The target is a serine/threonine-protein phosphatase from a eukaryote, and the binder is a nanobody.

Target sequence: MATQRQAGVDPALLDYIIERLTEVRSARLGKQLVELSETEIRKLCLASKDIFLQQPNLLEIKPPIKICGLFERGGYPPEANYLFLGSYVDHGKQSLETICLLLAYKIKYPENFFLLRGNHECAYINRLYGFYDECKRRYNVRLWKIFTDCFNCLPVAALIDKKILCMHGGLSPDLANLDQIRNLPRPTDVPDTGLLCDLLWSDPCRDIQGWGMNDRGVSYTFGPDKVSEFLTKHDLDLVCRANEVIYQLTSFHTFVYDSSLSGH

Starting nanobody, numbered sequentially along the chain: QVQLVESGGGLVQPGGSLRLSCAASGFTFSATMMNWYRQVPGQGLEWVTSIDTGGRIVYADSVKGRFTVSRDNPKSTVSLQMNSLKPEDTGVYYCMAADPYRPGEYHWGQGTQVTVSS

Both the structures and the changes in binding described here come from computer models that predict an interface and then judge it; nothing has been measured in a laboratory.

The first step tries Arg56→Lys, in the nanobody's CDR2. Against the starting design, which serves as the first reference, this mutation is expected to reduce affinity sharply. Arg56 lies among acidic target residues: it forms salt bridges with Asp174 and Asp198, hydrogen-bonds to Thr193, and rests against Asp174, Gly194 and Tyr220, while its own backbone hydrogen-bonds to Tyr220. With lysine, the model settles on no reliable arrangement, so the new contacts are unknown. Lysine keeps the positive charge but has fewer groups for hydrogen bonding, and probably cannot serve so many partners at once. The reference stays as it was.

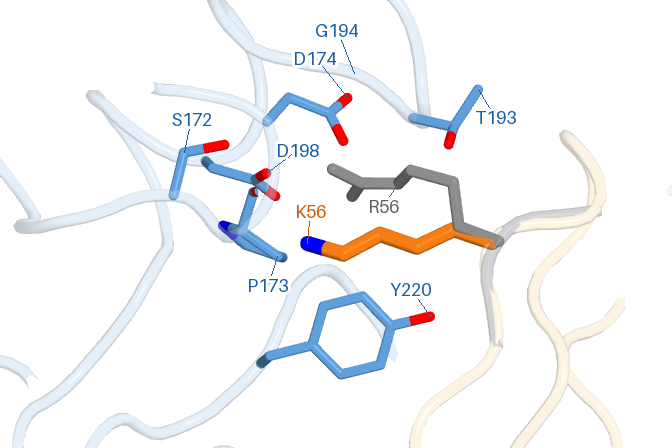
Arg56→Lys, with the old side chain in gray, the new one in orange and target residues Ser172, Pro173, Asp174, Thr193, Gly194, Asp198 and Tyr220 in blue; the variant is laid onto the earlier design's pose. Each close-up shows one of several predicted models, with close polar atoms joined by dashes; the text goes by what most predictions agree on, which may be fewer bonds.

Next comes Met33→Phe, in CDR1. The mutation is predicted to diminish binding by a wide margin. In the reference, Met33 sits against the target's Tyr220. Phenylalanine is also hydrophobic, so greasiness alone is not the issue; its bulkier, stiffer ring may be harder to accommodate than methionine's flexible chain. The variant's interface is not predicted with any confidence, which leaves that idea untested. Met33 is kept.

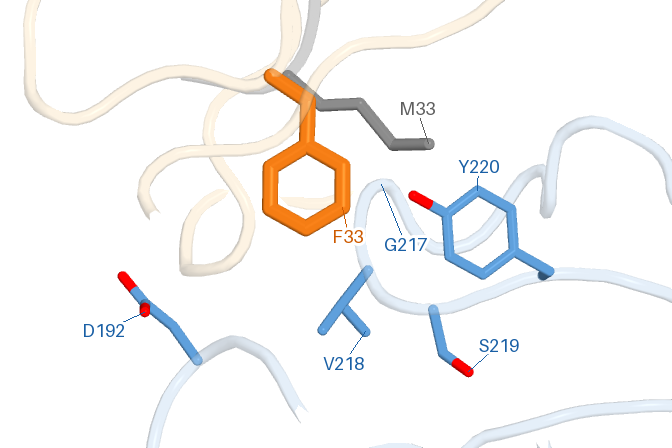
Met33→Phe in CDR1, shown with target residues Asp192, Gly217, Val218, Ser219 and Tyr220.

The third step is Thr53→Ser, in CDR2. Here the model expects enhanced affinity, by a plain margin. Thr53 both hydrogen-bonds to the target's Asp192 and leans against it; Ser53 keeps the hydrogen bond but gives up the packing. Elsewhere, Met33 and Pro100 now touch the target's Val218, and Tyr101 reaches Ile125. Serine retains the hydroxyl while shedding a methyl group, and the smaller side chain may let its neighbors settle closer. The design carrying Ser53 becomes the new reference.

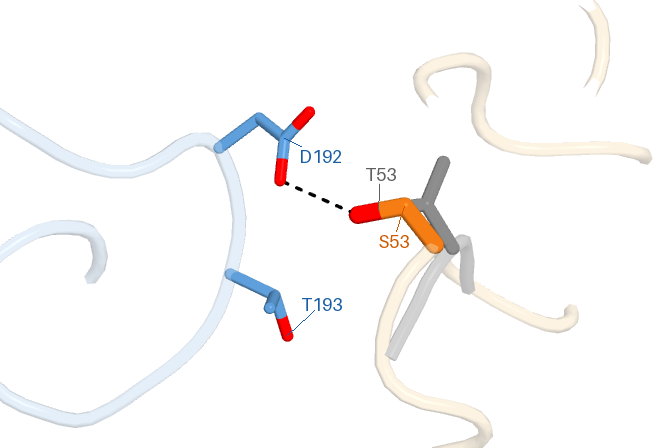
Thr53→Ser in CDR2, shown with target residues Asp192 and Thr193.

Val58→Gly, also in CDR2, is then tried on the Ser53 design. It is predicted to diminish binding severely. Val58 fills space against two aromatic residues of the target, Trp211 and Tyr220. Glycine has no side chain with which to do so, and the lost hydrophobic surface is a likely reason for the drop, although the variant has no dependable predicted pose to inspect. Val58 remains.

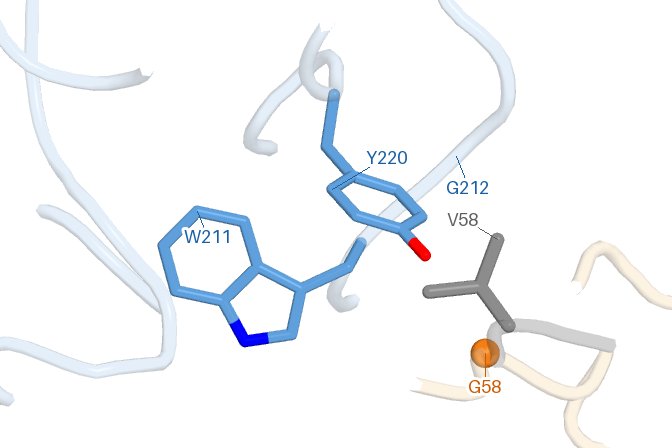
Val58→Gly in CDR2, shown with target residues Trp211, Gly212 and Tyr220.

The following step combines two mutations, Asn35→Arg/Tyr101→Gln, the first in CDR1 and the second in CDR3. Together they are expected to reduce affinity greatly. Asn35 has only a slight contact with the target's Met213, whereas Tyr101 lies against Tyr124 and Ile125. Glutamine lacks tyrosine's aromatic ring, and arginine brings bulk and charge to position 35; either could do harm. With no confident model of the variant and neither mutation tried alone, the blame cannot be divided. Neither is carried forward.

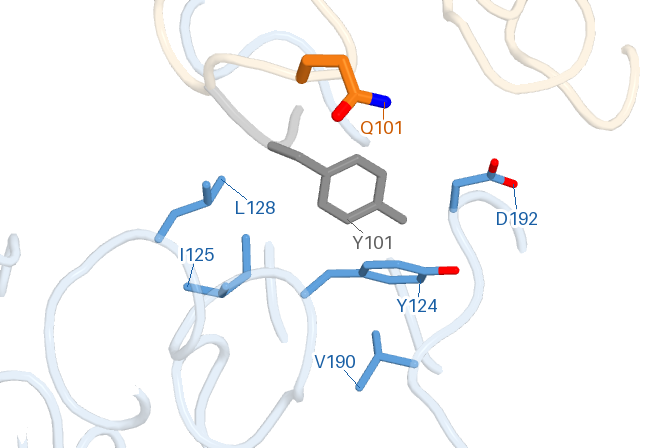
Tyr101→Gln in CDR3, laid onto the earlier design's pose, with target residues Tyr124, Ile125, Leu128, Val190 and Asp192.

Thr32→Ser, in CDR1, follows. Binding is predicted to stay essentially unchanged. Neither Thr32 nor Ser32 has a lasting contact with the target, which fits the flat result. Some CDR3 contacts do move: Pro100 and Tyr101 come up against the target's Asp192 and Pro103 against Trp201, while Tyr101 leaves Ile125. These shifts bring no clear net benefit, and the reference keeps Thr32.

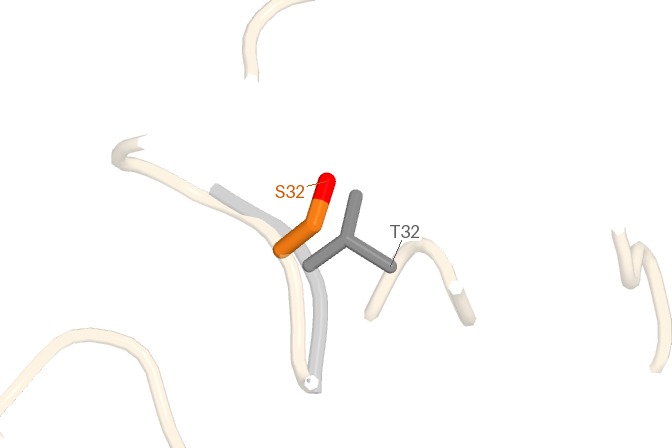
Thr32→Ser in CDR1, where no target residue is close enough to be drawn.

Another pair comes next, Ala31→Arg/Tyr106→Lys, in CDR1 and CDR3. The combination is predicted to boost binding strongly. Position 31 only grazes the target's Asp192 in both models. At position 106, tyrosine's hydrogen bond to the backbone of Asp215 gives way to a salt bridge between Lys106 and that same residue. Pro103 gains contact with the target's Ile125 and Trp201, and the backbone of Gly104 hydrogen-bonds with that of Arg216. Some contacts disappear: Ser53 with Asp192, Pro100 with Val218, and Tyr101 with Ile125. Placing positive charge near acidic target residues is a reasonable explanation, but this step cannot say how much each mutation contributes. Both enter the new reference.

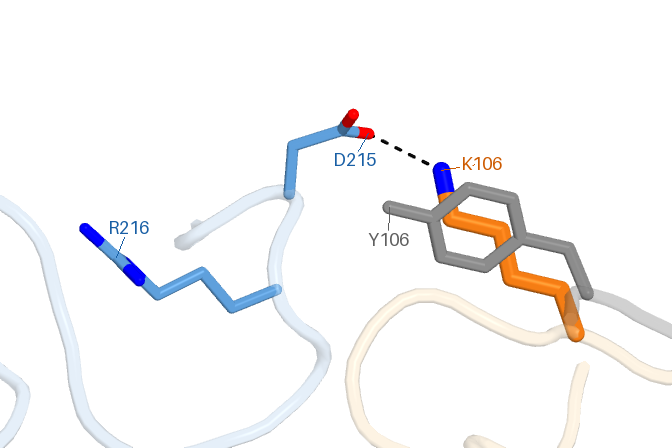
Tyr106→Lys in CDR3, shown with target residues Asp215 and Arg216.

On this design, the next mutation is Ile57→Val in CDR2. No meaningful change in affinity is expected. Isoleucine and valine are similar hydrophobic side chains, and each makes only marginal contact with the target's Tyr220, so the position probably has little influence on a swap this mild. Ile57 stays.

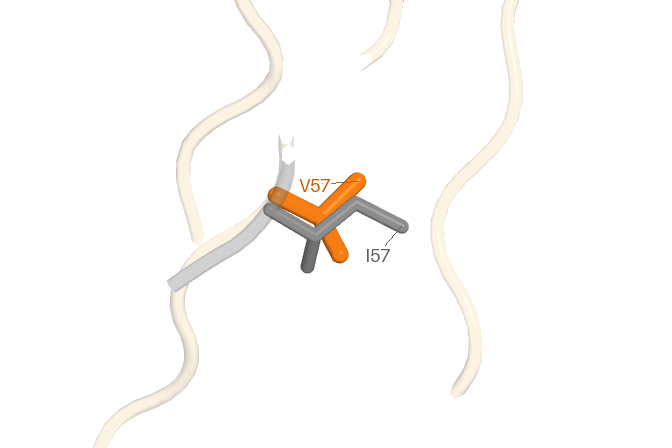
Ile57→Val in CDR2, where no target residue is close enough to be drawn.

Met33→Phe now returns in company, as Met33→Phe/Pro103→Leu. The pair is expected to reduce affinity, by a plain margin. Phe33 keeps its contact with the target's Val218 and Tyr220 but exchanges Gly217 for Ser219. Leu103 holds on to Ile125 and Trp201 and adds Tyr129. Ser53 recovers its hydrogen bond to Asp192, and Pro100 touches Asp192 and Val218. On contacts alone this looks like an improvement, so they do not explain the loss. Phe33 is a suspect, having fared badly by itself in an earlier background, but Pro103→Leu has not been tested separately. The reference is unchanged.

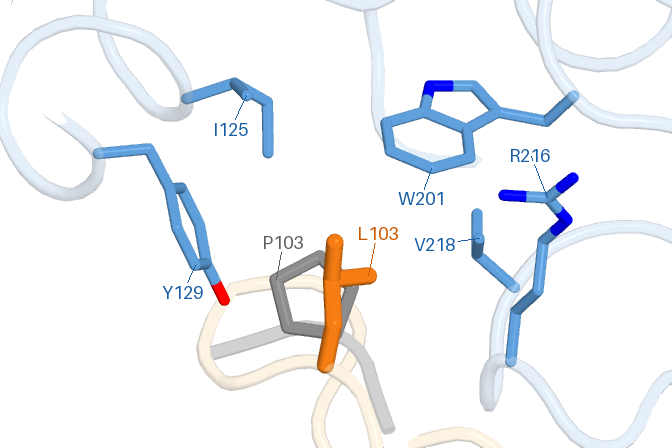
Pro103→Leu in CDR3, shown with target residues Ile125, Tyr129, Trp201, Arg216 and Val218.

Pro100→Leu, in CDR3, is the next mutation. It is predicted to boost binding by a plain margin. Pro100 has no steady contact with the target in the current reference, and Leu100 merely brushes Asp192. So small a change in contact does not account for the gain; leucine's greater flexibility might help the loop, but that is a guess. Leu100 joins Arg31, Ser53 and Lys106 in the reference.

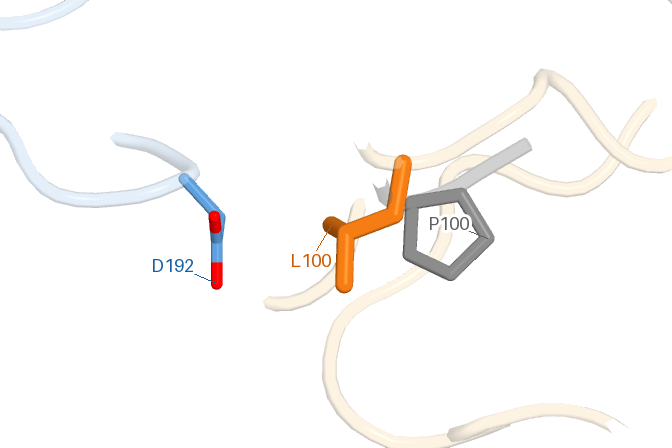
Pro100→Leu in CDR3, shown with target residue Asp192.

Position 33 is then tested with a small side chain, Met33→Ala. Affinity is expected to fall steeply. Met33 covers the target's Gly217, Val218 and Tyr220, while Ala33 has just a faint contact with Gly217. Asp52 also loses its packing on Tyr220. Lys106 gains a salt bridge with Asp215, evidently without making up the difference. Alanine is probably too short to fill the space that methionine occupies, so Met33 is retained.

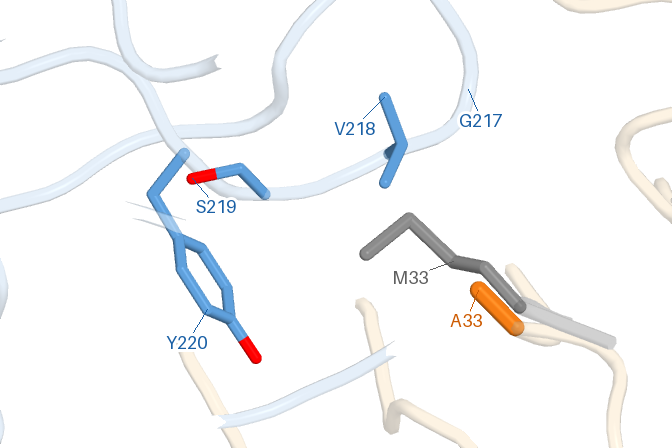
Met33→Ala in CDR1, shown with target residues Gly217, Val218, Ser219 and Tyr220.

Asp52→Asn, in CDR2, changes charge while barely altering size. The model predicts a severe loss of binding. Asp52 hydrogen-bonds to the target's Thr193 and Tyr220 and also rests against Tyr220. Because asparagine is so similar in size but neutral, the missing negative charge is the likeliest cause. No trustworthy pose emerges for the variant, so what Asn52 would touch is unknown. Asp52 stays in place.

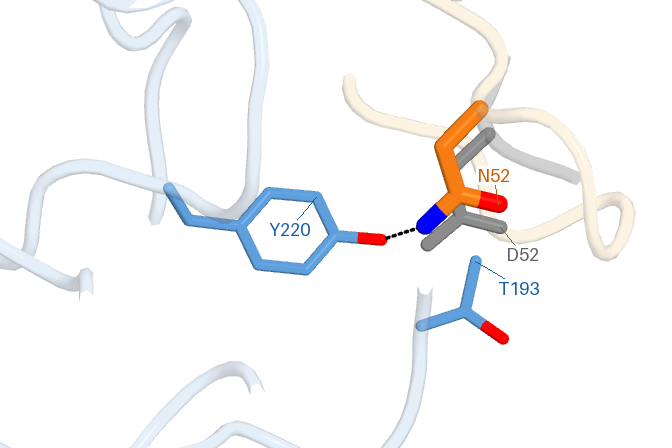
Asp52→Asn in CDR2, shown with target residues Thr193 and Tyr220.

Next is Arg31→Phe/Ala98→His, a pair spanning CDR1 and CDR3. It is predicted to diminish binding drastically. In the reference, Arg31 packs against the target's Asp192 and forms a salt bridge with it; Phe31 hardly meets that residue. His98, by contrast, gains contact with Asp215 and a hydrogen bond to the backbone of Gly217, beyond the packing on Gly217 that Ala98 already had. The whole pose shifts, however, and both Met33 and Asp52 lose their contacts with Tyr220. An uncharged ring cannot replace arginine's salt bridge, but the larger His98 could equally have moved the binder. Neither mutation is kept.

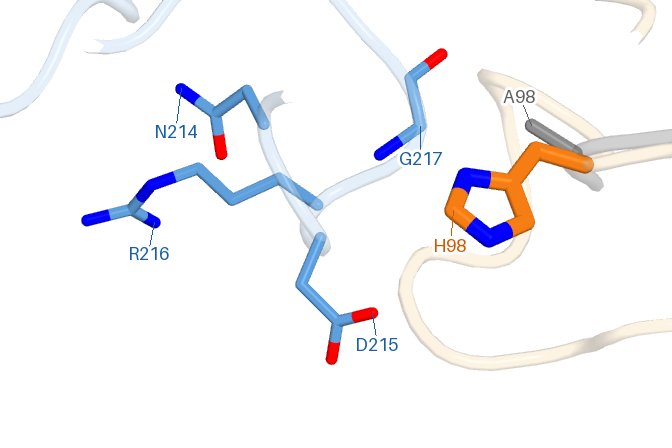
Ala98→His in CDR3, shown with target residues Asn214, Asp215, Arg216 and Gly217.

Gly104→Pro, in CDR3, follows. Affinity is expected to drop heavily. The backbone hydrogen bond between Gly104 and the target's Arg216 vanishes, and Pro104 finds no steady contact of its own. Ala98, Arg102 and Pro103 also lose their contacts with Gly217, Leu128 and Ile125. Leu100 picks up Trp201 and Val218, and Lys106 forms a salt bridge with Asp215, but these do not compensate. Proline's rigid ring probably prevents the loop from adopting the shape that flexible glycine allows. Gly104 remains.

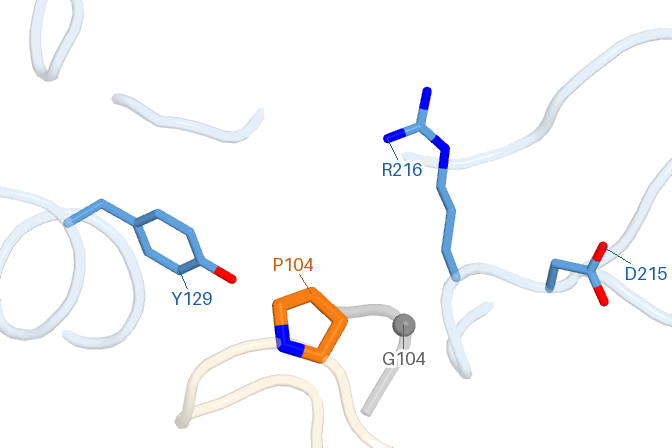
Gly104→Pro in CDR3, shown with target residues Tyr129, Asp215 and Arg216.

The pair Arg31→Ala/Leu100→Pro restores the starting residues at both positions. It is predicted to weaken binding greatly. Ala31 loses the salt bridge with the target's Asp192, and Pro100 has only glancing contacts with Ile125, Arg216, Gly217 and Val218. Gly104 loses its backbone hydrogen bond to Arg216, Ala98 leaves Gly217, and Pro103 leaves Ile125; Met33 gains Ser219, and Lys106 a salt bridge with Asp215. The fall is larger than the gain Pro100→Leu brought earlier, which hints that losing Arg31's charge matters, though the pair does not prove it. The reference holds.

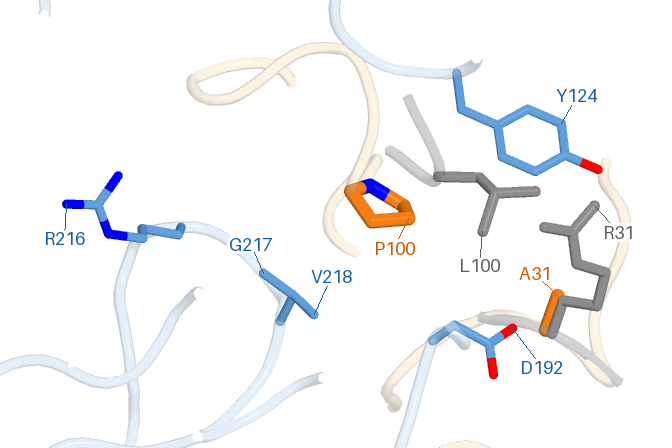
Arg31→Ala/Leu100→Pro, shown with target residues Tyr124, Asp192, Arg216, Gly217 and Val218.

Tyr101→Trp/Arg102→Lys then alters two neighbors in CDR3. Together they are expected to reduce affinity severely. Tyr101 packs on the target's Tyr124 and Leu128, and Arg102 on Leu128. Trp101 keeps only a weak contact with Leu128, and Lys102 has no steady contact. Leu100 gains Ile125, Trp201 and Val218, yet Pro103 gives up Ile125 and Trp201, and Ala98 gives up Gly217. Tryptophan's greater bulk may disturb the loop, but the two effects cannot be separated. Tyr101 and Arg102 are kept.

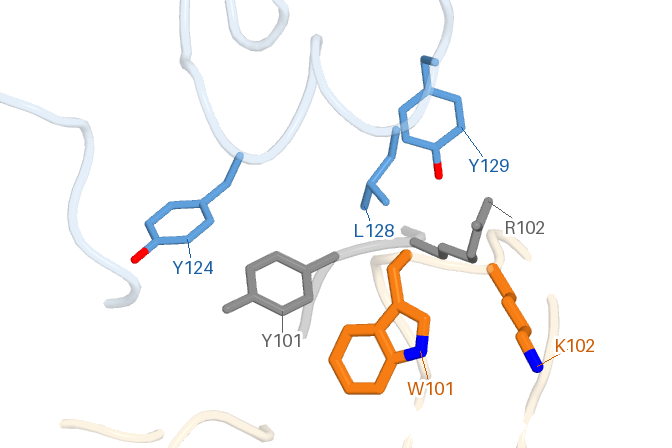
Tyr101→Trp/Arg102→Lys in CDR3, shown with target residues Tyr124, Leu128 and Tyr129.

Arg31→Tyr tests position 31 by itself. The mutation is predicted to diminish binding sharply. Tyr31 only skims the target's Asp192, and the salt bridge is gone. Met33 also loses Gly217, Arg102 loses Leu128, and Pro103 loses Ile125, while Lys106 gains a salt bridge with Asp215. Tyrosine is polar and aromatic but carries no positive charge, which is probably what this spot beside an acidic residue lacks. Arg31 stays.

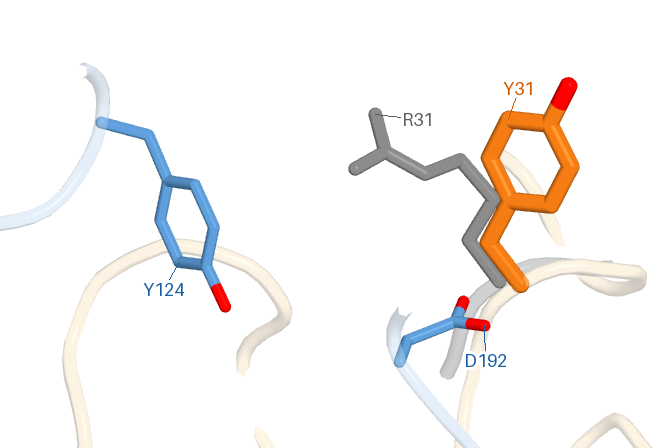
Arg31→Tyr in CDR1, shown with target residues Tyr124 and Asp192.

The best design overall is therefore the reference carrying Ala31→Arg, Thr53→Ser, Pro100→Leu and Tyr106→Lys. Its binding is predicted to be far stronger than that of the starting nanobody.

Best design: QVQLVESGGGLVQPGGSLRLSCAASGFTFSRTMMNWYRQVPGQGLEWVTSIDSGGRIVYADSVKGRFTVSRDNPKSTVSLQMNSLKPEDTGVYYCMAADLYRPGEKHWGQGTQVTVSS

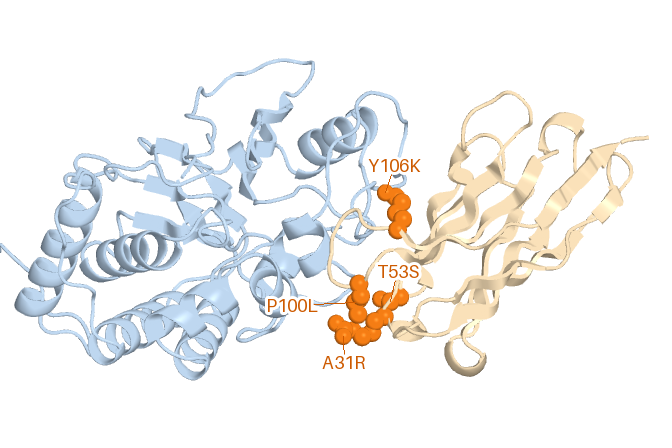
The whole final complex, with the target in pale blue, the nanobody in pale orange, and the side chains that differ from the start as orange spheres.

For this target, the predictions favor a binder that matches charge on one side of the interface and hydrophobic shape on the other. Position 56 calls for arginine, facing the target's Asp174 and Asp198; lysine's charge alone does not suffice. Position 52 favors aspartate, beside Thr193 and Tyr220, over its neutral counterpart. Position 31 favors arginine near Asp192: tyrosine fails there by itself, and phenylalanine and alanine fare badly in pairs. Lys106, near Asp215, arrives together with Arg31, so its own share of the gain remains uncertain.

Among the hydrophobic positions, 33 suits methionine, since alanine appears too small and phenylalanine is also disfavored. Position 58 needs a real side chain, such as valine, against Trp211 and Tyr220. Position 53 does well with a small hydroxyl residue, serine being preferred to threonine. In CDR3, glycine at 104 looks important and proline there is best avoided, while leucine is favored at 100 for reasons the contacts leave open. Tyr101 and Arg102 seem worth keeping, but they were changed only in combinations, as was Pro103, so confidence there is lower. Positions 32 and 57 tolerate the mild swaps tried. Finally, new contacts are no guarantee: several variants gain some and are still predicted to bind less well, so a mutation is best judged by what it costs the charged and hydrophobic anchors as well as by what it adds.